A phenylalanine is the most distinctive residue of this site on Phasin from Alphaproteobacteria, its ring sitting on a helical surface among leucines, isoleucines and smaller side chains. The binder is a 71-residue minibinder. All the structures and binding effects here come from computation, not from experiment.

Target sequence: MEIPAAFREIAEKSVSQAKETYERMRSAAEEATDVLEDTYATATKGVSDFGLKLIEAARENTNSAFDFATQLMTIKSLSEAVEVSTAHTRKQYEAITAQSKELTAIAQKAAVDAAEPVKERFGKVFKVP

Starting binder: STWPERLERALDDFREAVREVRRDGGTPERNFRVSAKAFVVVAIAGEDPDSPEAFGAITEILAAVQSLLAN

The two are predicted to dock like this:
């Protein structure tokens, strides 16, 4: 007997809860994406791109959590549960690290792009013919 | 102000923007404000990108956005 029945029941409940949360997050993410795009059509492109990247990252993390919960439904032993959980933690750490680098790059580009009009405006004001 | 103090204040501003969305619901203006405050946090974090505080700040932002999308 590799998996106690109580552990399997806990895993099944965890998967059910994760699936319900995932479905709510998916629906909300689609609506939030539409609102961000419509609302910020006239806003600075940098902040809008950054907001869209945040939503993409949230979707990726939600999908990863769903995959993890699904894997827990297939385990046969406590040692397998530890292995799956350890692998997910490492994968998630790597994913957040990559998301962090992407978000930082977008923010840096947006800051540079936002500064360009200000530099041009002040340059014209202080120019001597 | 020190870099950690600037980062924490930016995080507090972000947290307040998130609380407004949770309390009053999302609107175009509130959603943009959340994105703008998150932008400021990440810009400050990017000044010392290898620090645990920078990683922690970005992790908090992502978790908060996931929570908002779930609700």
């Amino acid at each position: 007997m590799e998996i106690p029945a109580a552990f399997r029941e806990i895993a099944e409940k965890s998967v059910s809860q994760a699936k319900e949360t995932y479905e709510r997050m998916r629906s909300a993410a689609e609506e939030a994406t539409d609102v961000l795009e419509d609302t910020y059509a006239t806003a600075t492109k940098g902040v809008s791109d950054f907001g869209l990247k945040l939503i993409e990252a949230a979707r990726e993390n939600t999908n990863s959590a769903f995959d993890f919960a699904t894997q827990l439904m297939t385990i046969k032993s406590l040692s397998e549960a530890v292995e799956v959980s350890t692998a997910h933690t490492r994968k998630q750490y790597e994913a957040i690290t990559a998301q962090s680098k992407e978000l930082t790059a977008i923010a840096q580009k947006a800051a540079v792009d936002a500064a360009e009009p200000v530099k041009e405006r002040f340059g014209k004001v202080f120019k001597v013919p | 102000s020190t870099w950690p103090e600037r980062l924490e204040r930016a995080l507090d501003d972000f947290r307040e923007a998130v609380r407004e969305v949770r309390r009053d619901g999302g609107t175009p203006e509130r959603n943009f404000r959340v994105s703008a405050k998150a932008f400021v946090v990440v810009a400050i974090a990017g000044e010392d990108p290898d620090s645990p505080e920078a990683f922690g700040a970005i992790t908090e932002i992502l978790a908060a956005v996931q929570s908002l999308l779930a609700n």

The binder meets the target with two helices. From helix 2, Phe32 and Ala36 rest on target Val47, while Phe39 and Val42 gather around target Phe50. Along helix 3, Phe55 lies against target Tyr93 and Ile96, Ile58 meets target Ser100, and Ile61, Val65, Gln66 and Leu69 follow the target from Leu54 to Asn61. Each trial mutates the current lead, meaning the best design so far, and is compared with it.

Trial 1: as long as P28A, F32G and I61V are included, the binder is predicted to underperform the starting design. Glycine removes the ring that covered target Val47, and the shorter Val61 only grazes target Leu54. The binder shifts, bringing its Ala28 against target Lys13 and breaking the hydrogen bond from its Gln66 to target Asn61. New contacts elsewhere apparently fail to compensate, though no one mutation can be blamed.

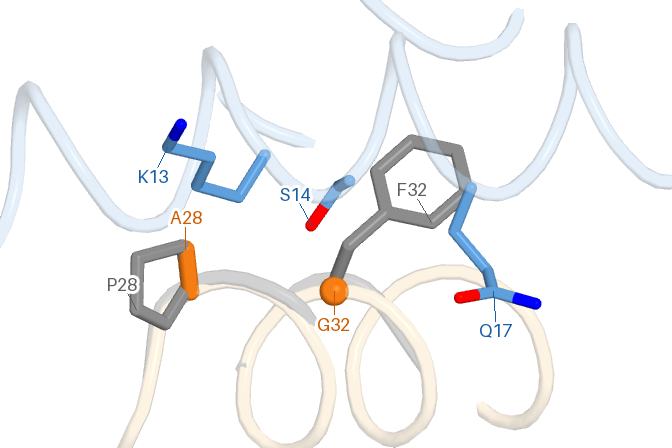
F32G and P28A near target Lys13, Ser14 and Gln17, with the old binder laid onto the new pose, old side chains gray, new ones orange and target residues blue. Each close-up shows one of several predicted models, with close polar atoms joined by dashes; the description keeps to bonds found in a majority of the models.

Trial 2: it seems that T59S, placed in the current lead, is favorable to predicted binding. Serine keeps the hydroxyl and drops a methyl group at this helix 3 position. Both residues merely brush target Ile96, so the contacts do not explain the gain. T59S is carried forward.

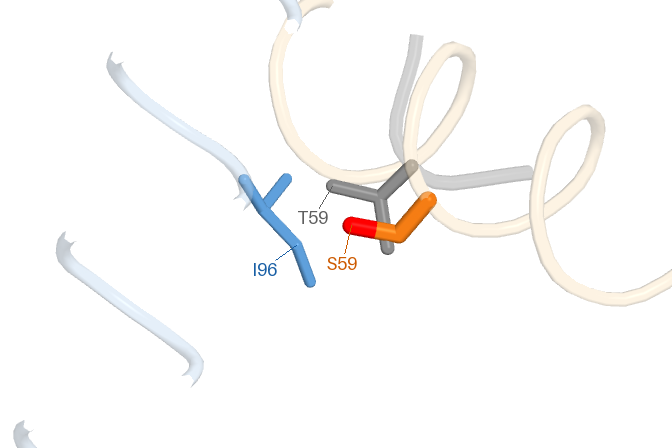
T59S beside target Ile96.

Trial 3: the F55A variant's predicted affinity for the target falls sharply. Binder Phe55 lies against target Tyr93 and Ile96, whereas alanine makes no lasting contact and the binder moves. A methyl group is probably too short to cover this aromatic and aliphatic patch.

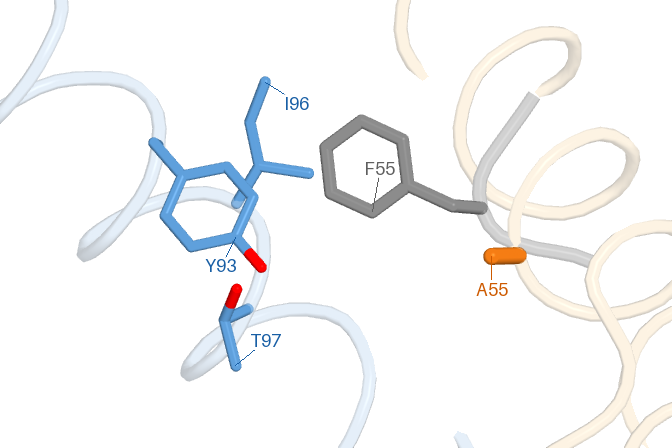
F55A with target Tyr93, Ile96 and Thr97.

Trial 4: if we introduce S35H, V42L and S59I, we can expect much looser binding. In the lead, Val42 nestles against target Phe50, Leu103 and Thr104, Ser35 skims target Val47, Phe50 and Gly51, and Ser59 skims target Ile96. Every replacement is larger, so crowding is plausible, but the variant cannot be placed reliably enough to tell where.

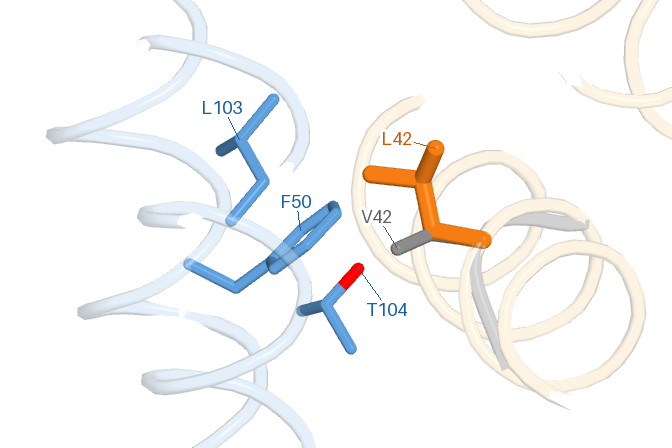
V42L laid onto the earlier pose, among target Phe50, Leu103 and Thr104.

Trial 5: with A36V, F39A and S59P included, the binder is predicted to fall far behind the current lead. Valine adds bulk near target Val47, alanine removes the ring touching target Phe50, Ala107 and Ala110, and proline lands within binder helix 3. Proline cannot donate a backbone hydrogen bond and is a natural suspect, but there is no dependable model of the complex, and this trial does not separate the mutations.

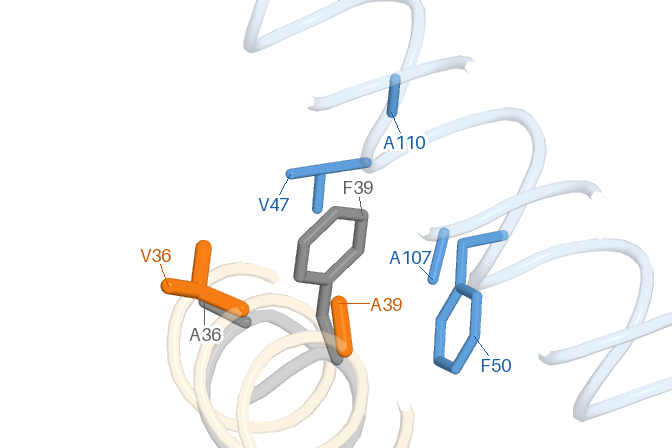
F39A and A36V with target Val47, Phe50, Ala107 and Ala110.

Trial 6: Q66E, placed in the current lead, appears unfavorable to computed binding. Like glutamine, the glutamate on helix 3 touches target Ala58 and hydrogen-bonds to target Asn61, and binder Ser35 even gains a hydrogen bond to the backbone of target Val47. The contacts do not account for the loss, although partly burying a new charge may carry a cost.

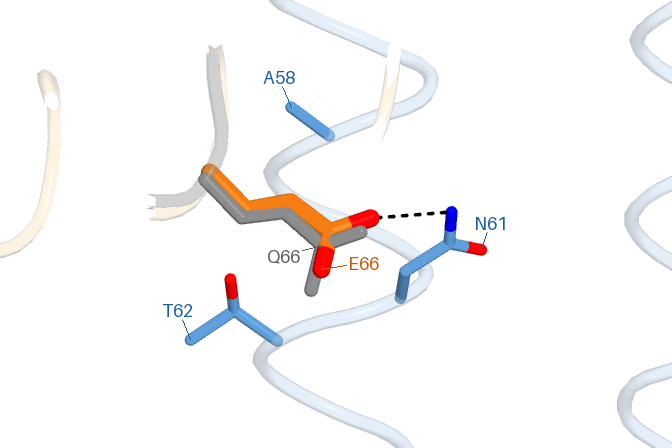
Q66E near target Ala58, Asn61 and Thr62, with the old binder laid onto the new pose.

Trial 7: the L62Q variant's modelled affinity drops steeply. Binder Leu62, in helix 3, leans on target Ile96, and with glutamine there no trustworthy bound arrangement emerges. The two side chains are of similar size, which suggests that the trouble is a polar amide in a place suited to hydrocarbon.

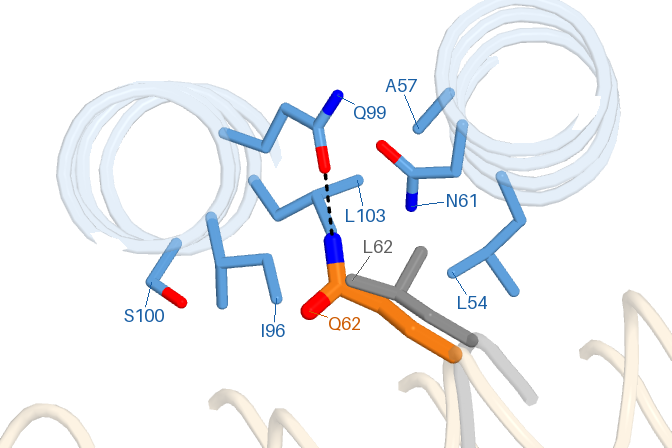
L62Q among target residues including Leu54, Ile96, Gln99 and Leu103.

Trial 8: if we introduce F55V, L62R and V65I, the prediction is far weaker binding. These helix 3 mutations shrink the side chain on target Tyr93, put a charge where leucine met target Ile96, and add bulk by target Leu54 and Ala58. Any of them could hurt, and the variant's placement is too uncertain to read new contacts from it.

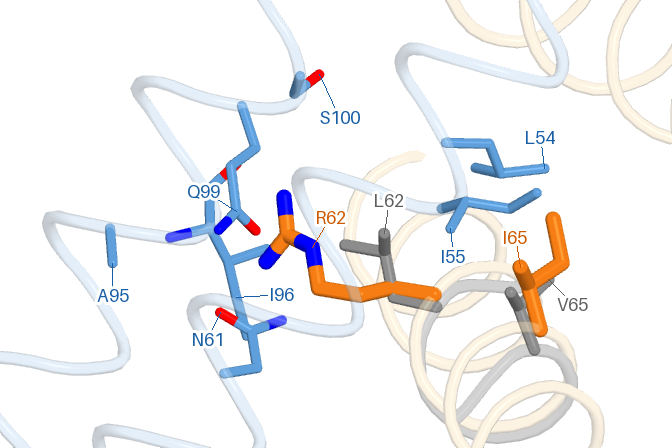
L62R and V65I laid onto the earlier pose, near target Leu54, Ile55, Asn61, Ile96 and Gln99.

Trial 9: as long as it carries A36Q, K37L and V65L, the binder is expected to trail the current lead by a wide margin. In the lead, Ala36 lightly touches target Val47, Lys37 has no regular partner on the target, and Val65 fits against target Leu54 and Ala58. Longer side chains at binder positions 36 and 65 might hold the helices apart, but no credible complex is available to confirm that.

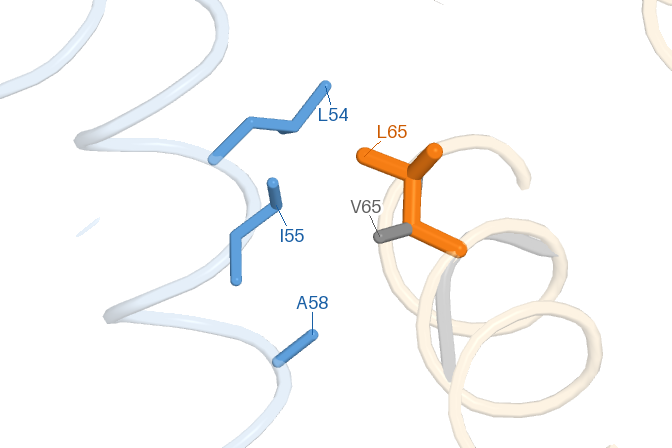
V65L laid onto the earlier pose, beside target Leu54, Ile55 and Ala58.

Trial 10: it seems that F32Y, F55L and G56L together are strongly unfavorable to predicted binding. Binder Tyr32 keeps the phenylalanine's contacts with target Thr44 and Val47, and position 56 stays clear of the target before and after. The visible loss is at binder Leu55, which retains target Tyr93 but lets go of Ile96. That agrees with trial 3, though the other mutations may contribute.

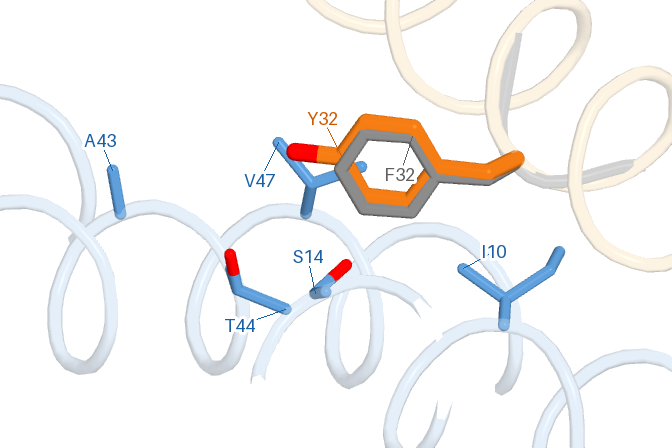
F32Y near target Ala43, Thr44 and Val47, with the old binder laid onto the new pose.

Trial 11: the F32R variant's computed affinity decreases greatly. Where phenylalanine covered target Thr44 and Val47, arginine finds no stable partner. The binder repositions, and its Gln66 comes away from target Ala58. A flexible, charged side chain is probably a poor substitute for a flat ring on this largely nonpolar spot.

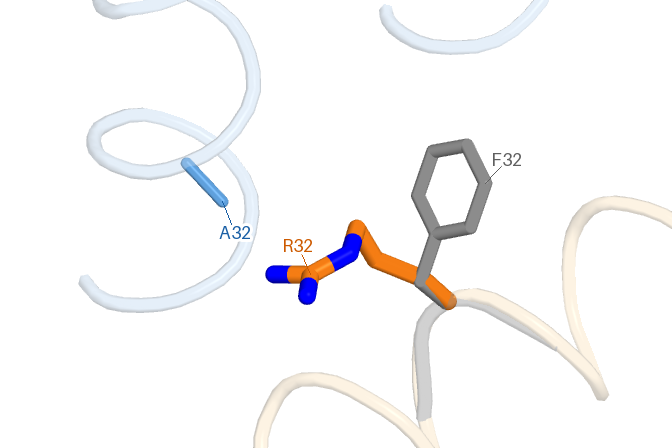
F32R with target Ala32, the old binder laid onto the new pose.

Trial 12: if we introduce L69K, what we see in the prediction is looser binding. Near the end of binder helix 3, leucine and lysine both lie against target Ile55. Since the contact survives, the likely difference is its quality, with a branched hydrocarbon suiting isoleucine better than a chain ending in a charge.

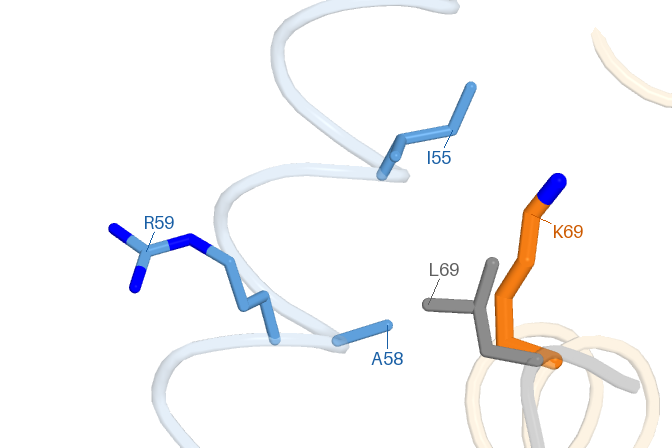
L69K with target Ile55, Ala58 and Arg59.

Trial 13: with V65L included on its own, the binder is predicted to underperform the current lead badly. Valine touches target Leu54 and Ala58, while leucine keeps only Leu54. Both are hydrophobic, so shape seems to be the issue. This mutation could have been enough to sink trial 9.

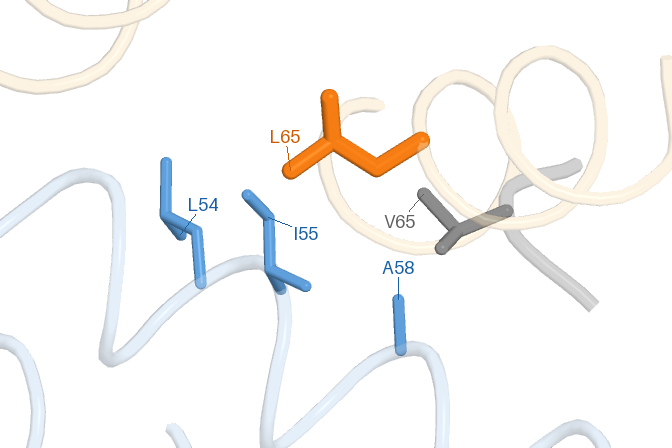
V65L with target Leu54, Ile55 and Ala58.

Trial 14: F39A, placed alone in the current lead, appears favorable to modelled binding. Alanine gives up target Ala107 and Ala110 but stays against Phe50, and binder Ala36 now settles onto target Val47. Removing the ring may let helix 2 seat more snugly. F39A is carried forward, and the loss in trial 5 now points toward A36V, S59P or the combination.

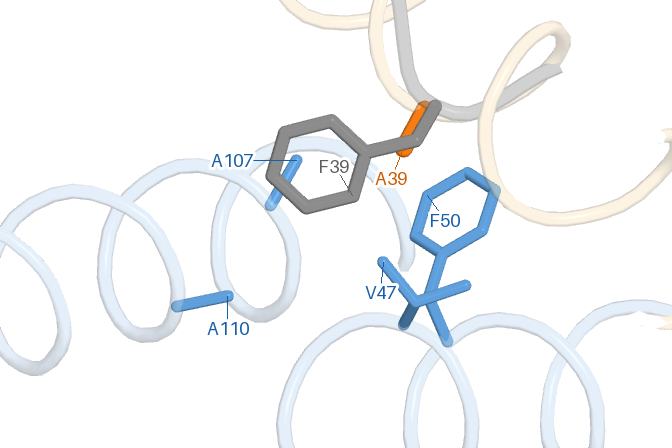
F39A with target Val47, Phe50, Ala107 and Ala110.

Trial 15: the F55R variant's predicted affinity decreases. Arginine still lies along target Tyr93 and adds a hydrogen bond to target Thr97, while binder Ser35 gains hydrogen bonds to the backbone of target Val47 and Gly51. However, target Ile96 loses its packing with binder positions 55 and 62. The polar gains apparently do not repay that hydrophobic loss.

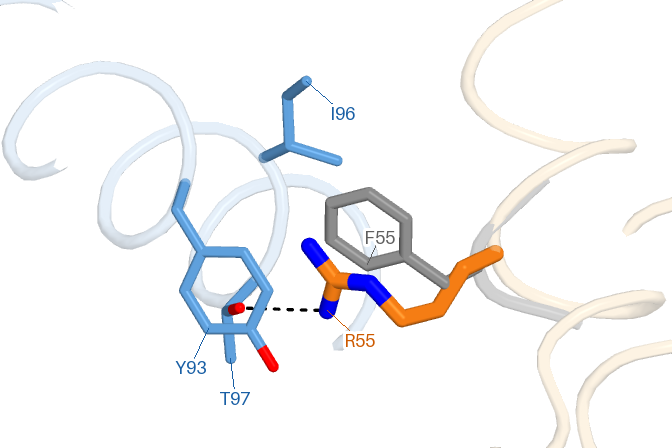
F55R with target Tyr93, Ile96 and Thr97.

Trial 16: if we introduce P28R, A54L and Q66E, we can expect tighter binding. Binder position 28 still has no persistent target contact, the new Leu54 just reaches target Ser100 and Thr104, and Glu66 keeps the contacts with target Ala58 and Asn61. Binder Val42 picks up target Ala107 and binder Ile58 picks up target Leu103, while binder Leu62, Val65 and Leu69 ease off target Ile96, Leu54 and Ile55, respectively. Q66E alone was unfavorable in an earlier lead, so its companions or the changed background may be responsible. All three mutations are kept.

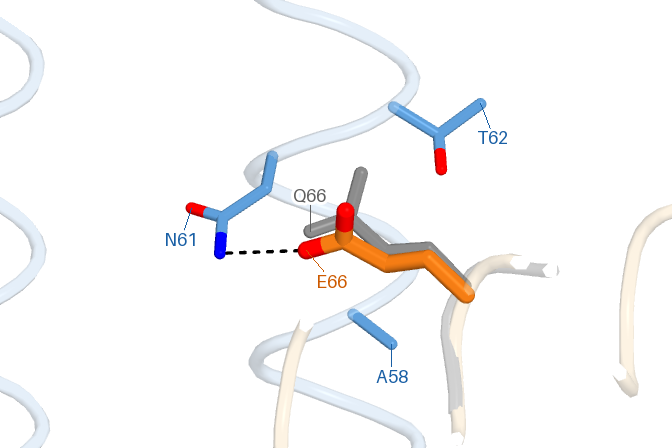
Q66E with target Ala58, Asn61 and Thr62.

The best design overall therefore carries P28R, F39A, A54L, T59S and Q66E. It is predicted to bind far better than the starting design, and its interface is modelled with confidence.

Final binder: STWPERLERALDDFREAVREVRRDGGTRERNFRVSAKAAVVVAIAGEDPDSPELFGAISEILAAVESLLAN

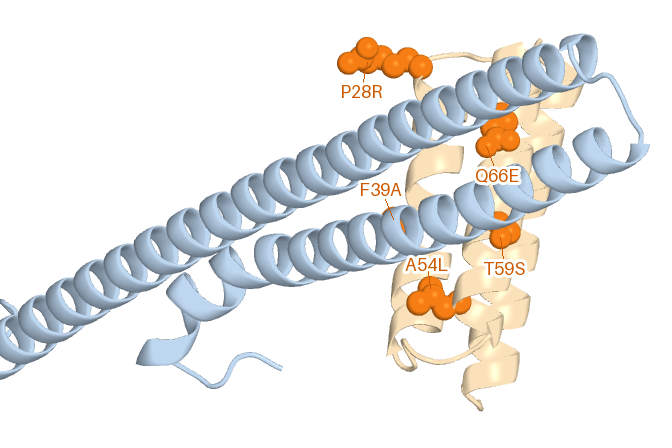
The whole final complex, with the target pale blue, the binder pale orange and side chains that differ from the start as orange spheres.

For this target, the predictions favor a mostly nonpolar binder face with phenylalanine at position 32, over target Thr44 and Val47, and at position 55, over target Tyr93 and Ile96. Around target Phe50 they favor compact side chains: binder Ala38, Ala39 and Val42 accommodate its ring, with binder Ala36 against target Val47. On helix 3 they prefer leucine to glutamine at 62, valine to leucine at 65 and serine to threonine at 59. Binder Ile58 covers target Ser100 and Leu103, and binder Ile61 covers target Leu54. Binder position 66 supplies a hydrogen bond to target Asn61, with no evidence that glutamate is itself better than glutamine.

The predictions argue against positive charges at binder positions 32, 55 and 69, a polar group at 62, trimming Phe55 and lengthening Val65. They also warn against uncovering hydrophobic target residues such as Ile96 in exchange for extra hydrogen bonds.